The target is a nucleotidyltransferase from the Bacteroidota/Chlorobiota group, or possibly one domain of it: MKELLQYVCSQLEQHQIPYMISGSVAMSVYTVPRFTRDIDLIVVLQEQDAAVLESIFSRGFYFHRPSVDEEISRSGFFNVIDDSSGYKIDFVLRKQEPFRQIEFERKRRDIVYGIEAWVVSVEDLILSKIIWIQDYQSGQQKVDIEHLIADNELDMNYINEWVNRLNLNTFNLL

The starting design is a 74-residue minibinder: SEELAEELKEILRKARSYSDNTEEEHRIVARKVMEKFGIEDEDALEDIADGVSRYYNGDYPAFEELIEIIERER

Co-folded model of the target and the binder:
């Protein structure tokens, strides 16, 4: 995990590709870690960045260039698989909704698995999980929200502003 | 059809965003696919969930298998 995360983050930064760690890896900054084989990266990519990514992942990775080109044009997602570990890097294109832009602007520099990287804020990680469970009821996501709340000092005014703005059901978790 | 493929891709892209990419979540997404395309046969759930799981994990041919399941079941 650490070596892969260090490689990917350093290469993205070296090539000035904006990124933010989210998902289960980001959870490890704020609360008890869960085992994961996935590194979730929210990214801002342009068409020409596909060639840069191909060079970064040219050896020792599964990299499918046609899928990458398609998903960049559609603000989708694609995987890169580290052949040696079997760990996946999930690149998710940043969406254009106002919350997603603000979330990305609010990314923080922090220590993730002993390396310095860009990571989602704890408030935005909570909000992202609340947004997901509006349409997709998940027991694990609710448990994760409870742990994030219990283990961190939170800007509740910020969270409540977005809950109201997006008309979110909090399921009494907040 | 091309319309089906575009609708399925949009569902899968939306649900992948901000997910933990777990088997539980893939079954939840499979139910959303069934609702969207009017699939009532509960026996299709596990096949669709397997296709979702494979697609999200880089087995891109699984997308065409999902299309075939949807066309057969709806």
């Amino acid at each position: 995990m650490k070596e892969l995360l260090q490689y990917v983050c350093s290469q993205l930064e070296q090539h000035q590709i904006p990124y933010m760690i989210s998902g289960s890896v980001a959870m490890s900054v704020y609360t008890v870690p869960r085992f994961t084989r996935d590194i979730d990266l929210i990214v801002v990519l342009q068409e020409q960045d596909a060639a840069v990514l191909e060079s970064i992942f040219s050896r020792g990775f599964y990299f499918h260039r046609p899928s990458v080109d398609e998903e960049i044009s559609r603000s989708g997602f694609f995987n890169v698989i580290d052949d040696s570990s079997g760990y996946k890097i999930d690149f998710v294109l940043r969406k254009q909704e106002p919350f997603r832009q603000i979330e990305f602007e609010r990314k923080r520099r922090d220590i993730v698995y002993g390396i310095e990287a860009w990571v989602v804020s704890v408030e935005d990680l909570i909000l992202s999980k609340i947004i997901w469970i509006q349409d997709y009821q998940s027991g694990q996501q609710k448990v994760d929200i409870e742990h994030l709340i219990a283990d961190n000092e939170l800007d509740m005014n910020y969270i409540n502003e977005w809950v109201n703005r997006l008309n979110l059901n909090t399921f009494n978790l907040l | 059809s091309e319309e089906l493929a575009e609708e399925l891709k949009e569902i899968l892209r939306k649900a992948r965003s901000y997910s933990d990419n777990t088997e539980e979540e893939h079954r939840i997404v499979a139910r959303k696919v069934m609702e969207k395309f009017g699939i009532e046969d509960e026996d299709a759930l596990e096949d669709i969930a397997d296709g979702v799981s494979r697609y999200y994990n880089g087995d891109y041919p699984a997308f065409e298998e999902l299309i075939e399941i949807i066309e057969r079941e709806r």

The site spans target E70, E71 and F77, the acidic target residues D38, D40 and D90, and a patch around target W132 and Y136. All structures and binding outcomes here are computed, not measured. Each variant is built on and compared with the baseline, the best design so far. Residues are the binder's unless assigned to the target.

S19Q+N21P replaces loop residues that touch target W132 (S19) and hydrogen-bond to target D38 (N21). The predicted outcome is a gain in binding, and both mutations enter the baseline. Q19 hydrogen-bonds to target S128 and K129, and both new residues meet target W132. Longer reach or a stiffer loop may help.

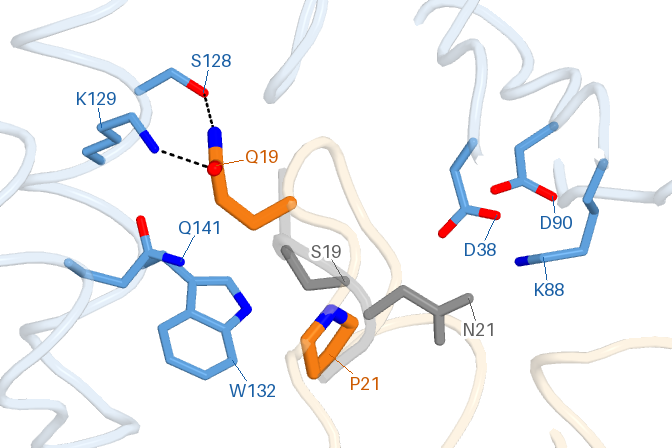
S19Q+N21P, with old side chains in gray, new ones in orange, and target residues including D38, K129 and W132 in blue. Each close-up shows one of several predicted models, with close polar atoms joined by dashes; the text goes by what most predictions agree on, which may be fewer bonds.

Y18E+N57A+I67L replaces a tyrosine lying against target I42, V92, K95, R100 and E103, plus two residues with little target contact. Relative to the baseline, predicted binding is essentially unchanged, so the baseline stays. E18 forms a salt bridge with target R100, perhaps offset by reduced packing and repulsion from target E103.

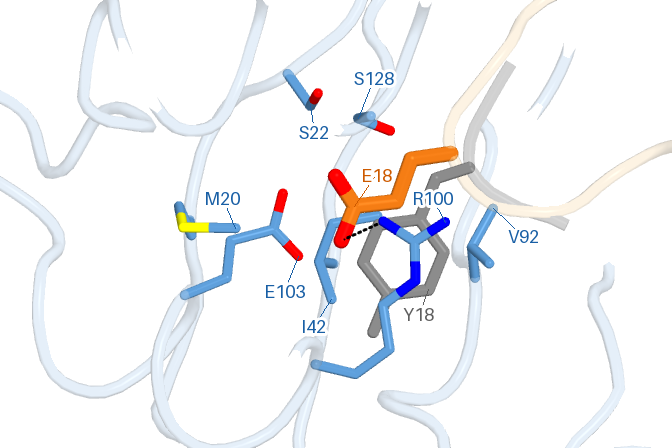
Y18E beside target I42, R100 and E103.

Y18E+N57A changes the same tyrosine and the asparagine grazing target K88. In the modelled complex, this variant binds about as favorably as the baseline and is not kept. E18 again pairs with target R100, and the matching outcomes suggest that I67L matters little here.

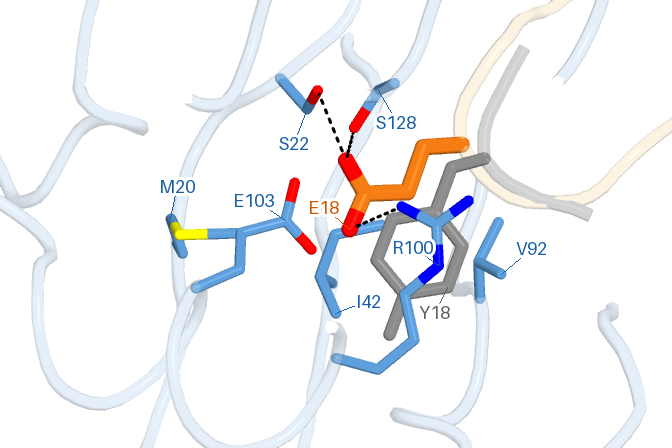
Y18E among target S22, R100 and S128.

K9N+K32H replaces lysines that pair with target E70 (K9) and hydrogen-bond to the target D135 backbone (K32). The computed outcome is a loss of binding. N9 only grazes target R74, while H32 still touches target Y136 but lacks the hydrogen bond. Both may be too short.

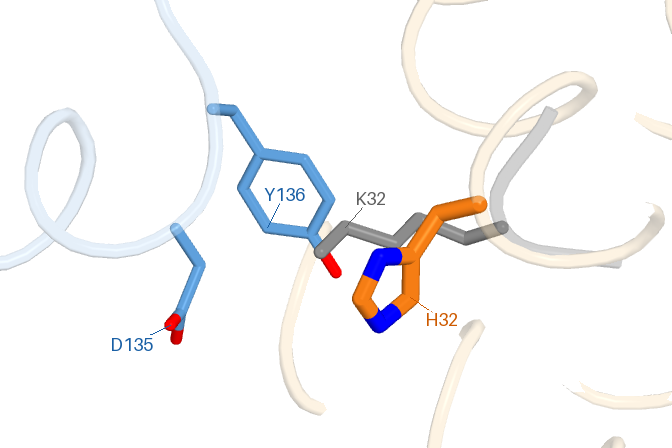
K32H beside target D135 and Y136.

K14E+R16Q alters a lysine grazing target D135 and an arginine salt-bridged to target D40 and D90. Relative to the baseline, predicted binding deteriorates. Q16 retains contact with target F77 but neither bridge. This acidic patch probably prefers a positive partner, although K14E may contribute.

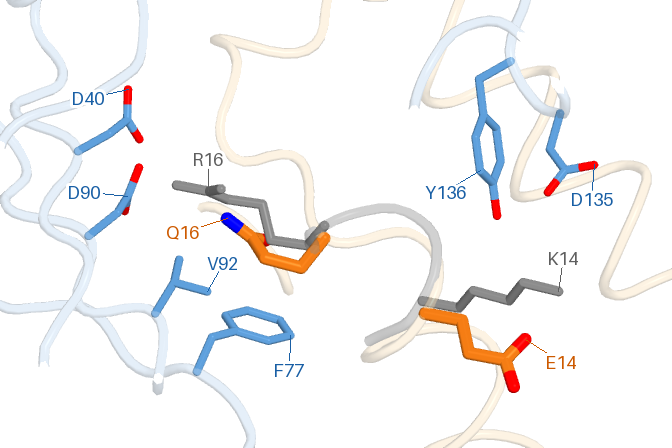
R16Q and K14E with target D40, F77, D90 and D135.

E25T+N57W replaces a glutamate hydrogen-bonded to target S138 and Q141, and the asparagine near target K88. The modelled variant binds far less favorably than the baseline. T25 touches only target W132, and W57 lies against target R37 and K88. The missing hydrogen bonds are a likely cause, though tryptophan's bulk may also matter.

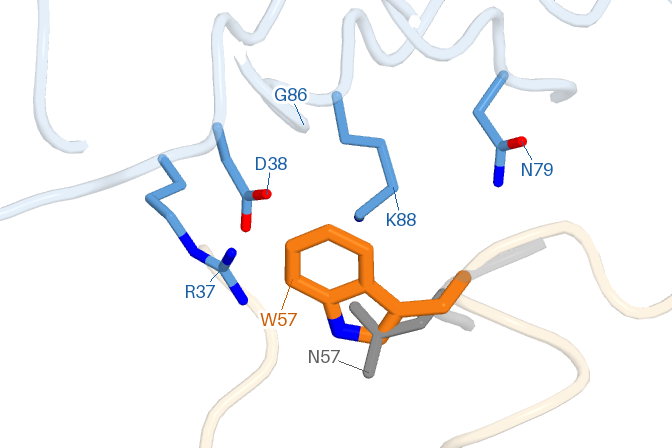
N57W near target R37, N79 and K88.

Y18E+N57A+P61A changes the tyrosine on target I42, the asparagine near target K88 and a proline without stable target contact. The computed outcome is no real change in binding, and the baseline stands. E18 bonds to target S22, R100 and S128, apparently an even trade for the ring, while A61 remains unengaged.

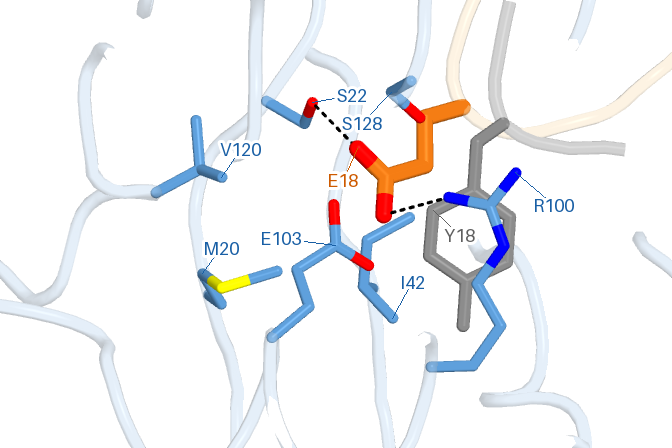
Y18E with target S22, I42, R100 and S128.

S17A+Y56N alters a serine at the edge of target V92 and a tyrosine resting on target F77. Against the baseline, predicted binding weakens. A17 meets target W132, and N56 still touches target F77 but loses a backbone hydrogen bond to target K88. A small amide may cover phenylalanine less well than a ring does.

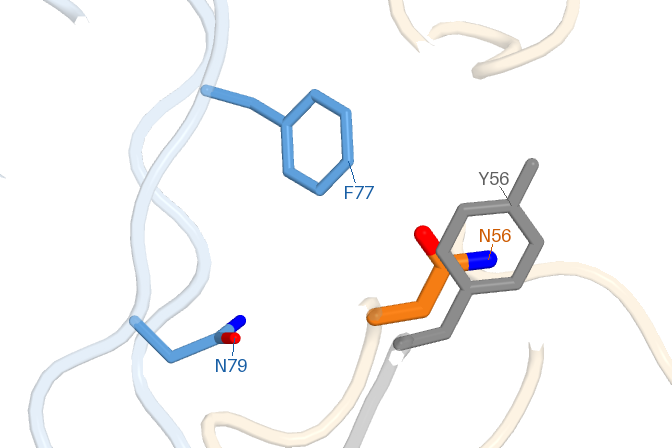
Y56N beside target F77 and N79.

R13S+K14I+A15Q replaces an arginine bridging target E70 and E71, the lysine near target D135, and an alanine nestled against target W132 and Y136. The variant is predicted to bind far less favorably than the baseline. The new residues hardly engage the target, and the backbone hydrogen bond from position 15 to target W132 disappears. Lost charge and crowding are both plausible causes.

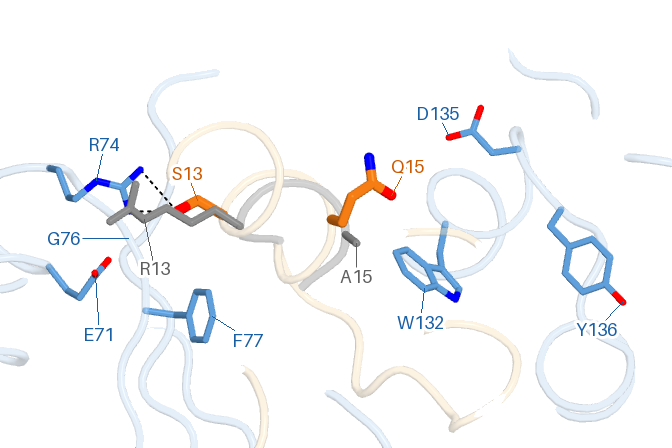
R13S and A15Q with target E71, F77, W132 and Y136.

S17G+Y18E changes the serine grazing target V92 and the tyrosine on target I42 and R100. The predicted outcome is a gain in binding, and both mutations join the baseline. E18 bonds to target R100 and S128, while G17 makes little contact. Because earlier Y18E variants were neutral, glycine may supply the benefit by letting the loop settle differently.

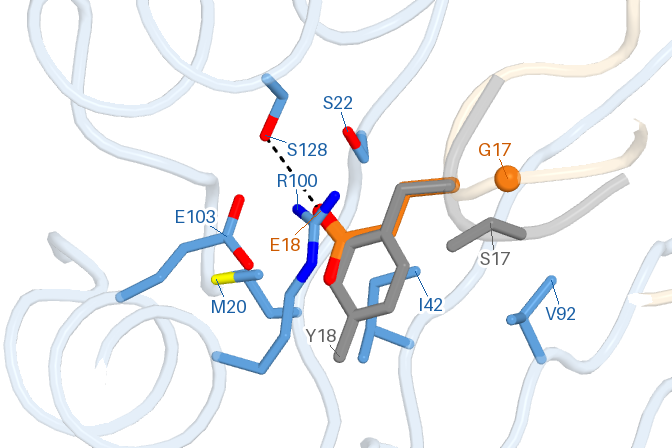
Y18E and S17G with target I42, V92, R100 and S128.

L12S+D20Q+Y60R replaces a leucine grazing target F77, an aspartate paired with target K88 but close to target D38 and D90, and a tyrosine on target S67. Predicted binding persists about unchanged, and the baseline stays. Q20 hydrogen-bonds to target D90 and R60 pairs with target E71, perhaps balancing lost salt bridges.

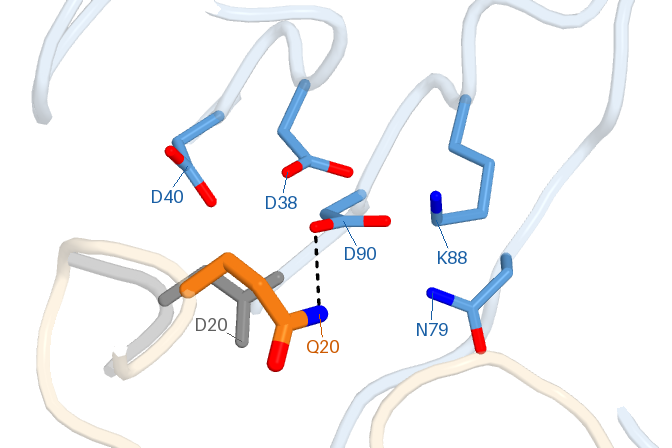
D20Q among target D38, D40, K88 and D90.

K32R+E40D alters the lysine touching target D135 and Y136, and a glutamate without stable target contact. The modelled variant binds less favorably than the baseline. R32 preserves the lysine's interactions and binder D40 stays unengaged, so the contacts do not explain the loss.

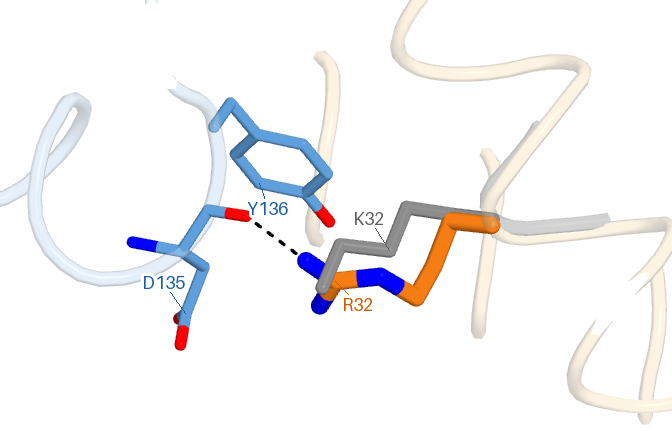
K32R beside target D135 and Y136.

E18F+D20A replaces the acids paired with target R100 and K88, respectively. The computed outcome is no real change in binding, and neither mutation is kept. F18 lies against target G23, L125, S128 and K129, and A20 against target D38. New packing may compensate for the salt bridges.

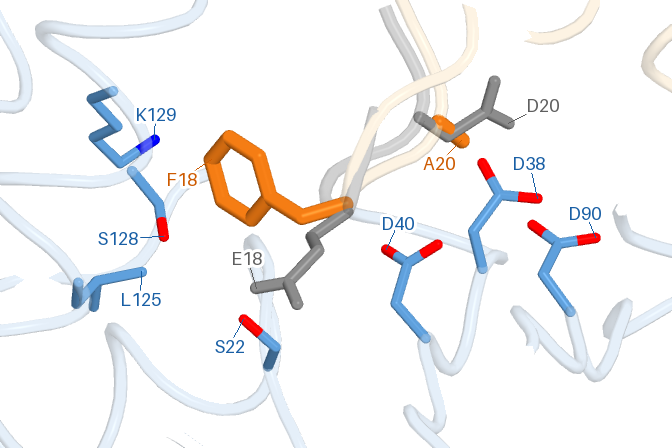
E18F+D20A with target D38, D40, L125 and K129.

K14N+E18P+I28L changes the salt-bridge partners of target D135 and R100, and an isoleucine on target Y136 and S138. Relative to the baseline, predicted binding deteriorates. L28 keeps both neighbors and P18 gains a backbone hydrogen bond with target G23, but both bridges vanish. Proline may also constrain the loop unfavorably.

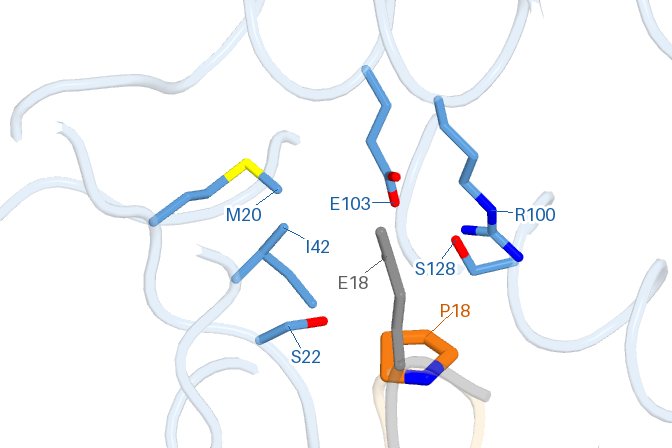
E18P near target S22, I42 and R100.

K9N+L12I replaces the lysine paired with target E70 and the leucine grazing target F77. In the modelled complex, binding is less favorable than the baseline's. Neither new residue makes firm contact, and E6 loses its bridge to target R74. Both K9N variants fare worse, suggesting that the lysine matters.

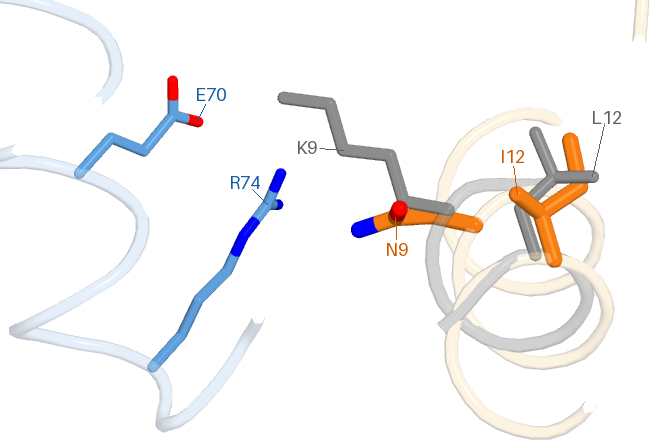
K9N+L12I with target E70 and R74.

K9Y+E25L alters that lysine and the glutamate bonded to target S138 and Q141. The predicted outcome is a large loss of binding. Y9 hydrogen-bonds to target E71 and R74, while L25 touches only target W132. The new bonds apparently cannot replace the polar contacts given up.

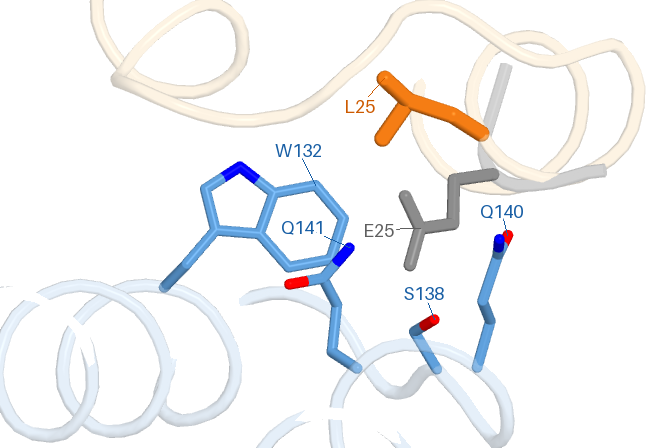
E25L beside target W132, S138 and Q141.

E18F+Q19Y+E25D changes residues bonded to target R100 (E18), S22 (Q19), and S138 and Q141 (E25). Relative to the baseline, predicted binding deteriorates sharply. F18 meets target W132, Y19 lies across target S22, G23, D40 and I42, and D25 reaches only target S138. Since E18F was tolerated earlier, the shorter acid or bulky Y19 is the likelier cause.

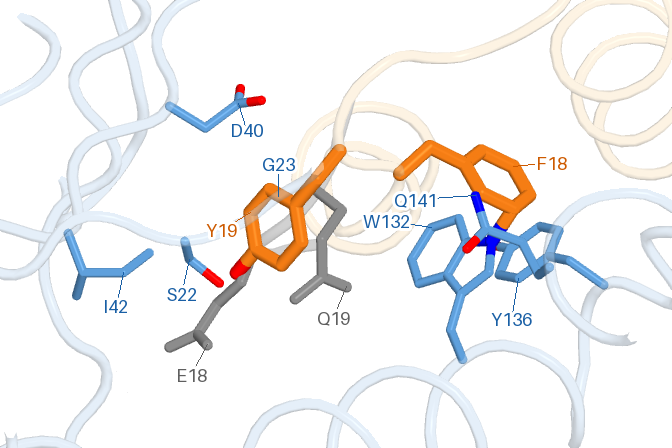
Q19Y and E18F with target S22, D40, I42 and W132.

P21A+V52I+I67L replaces the proline on target W132 and two helical residues lacking stable target contact. The modelled variant binds more favorably than the baseline and replaces it. None of the new residues steadily touches the target, so direct contacts do not explain the gain. Loop relaxation or better internal packing is possible.

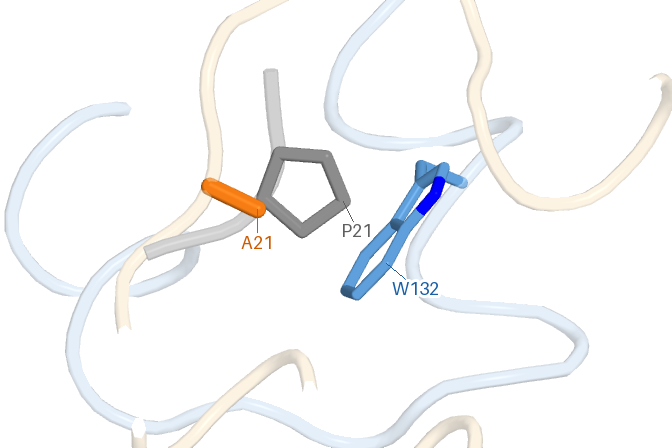
P21A beside target W132.

The best design carries S17G+Y18E+S19Q+N21A+V52I+I67L. It is predicted to bind far better than the start, with a confidently modelled interface: SEELAEELKEILRKARGEQDATEEEHRIVARKVMEKFGIEDEDALEDIADGISRYYNGDYPAFEELLEIIERER

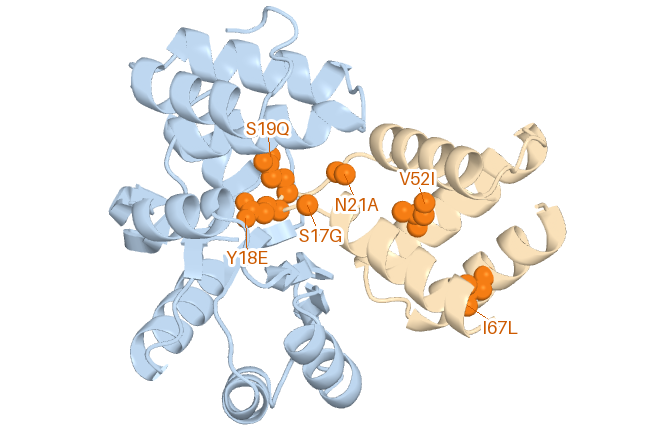
The final complex, with the target in pale blue, the binder in pale orange and side chains that differ from the start as orange spheres.

The predictions favor long, positive side chains facing the target's acids: K9 at target E70, and R16 at target D40 and D90. R13 also appears worth keeping, although it ends up against target S75, G76 and K95 rather than in salt bridges. Around target W132 and Y136, they favor small A15, hydrophobic I28 and V29, lysine at 32, and a glutamate at 25 that reaches target S138 and Q141. Aromatic Y55 and Y56 cover target F77. In the loop, G17 with E18 and a polar Q19 do well, while positions 18 and 20 tolerate some variety.

The changes to avoid are replacing E25, which accompanies a large predicted loss every time, and combining R13S, K14I and A15Q. Variants that replace K9, R16, K32 or Y56, or put proline at 18, also fare worse. Because these mutations all come in combinations, their individual roles remain inferences.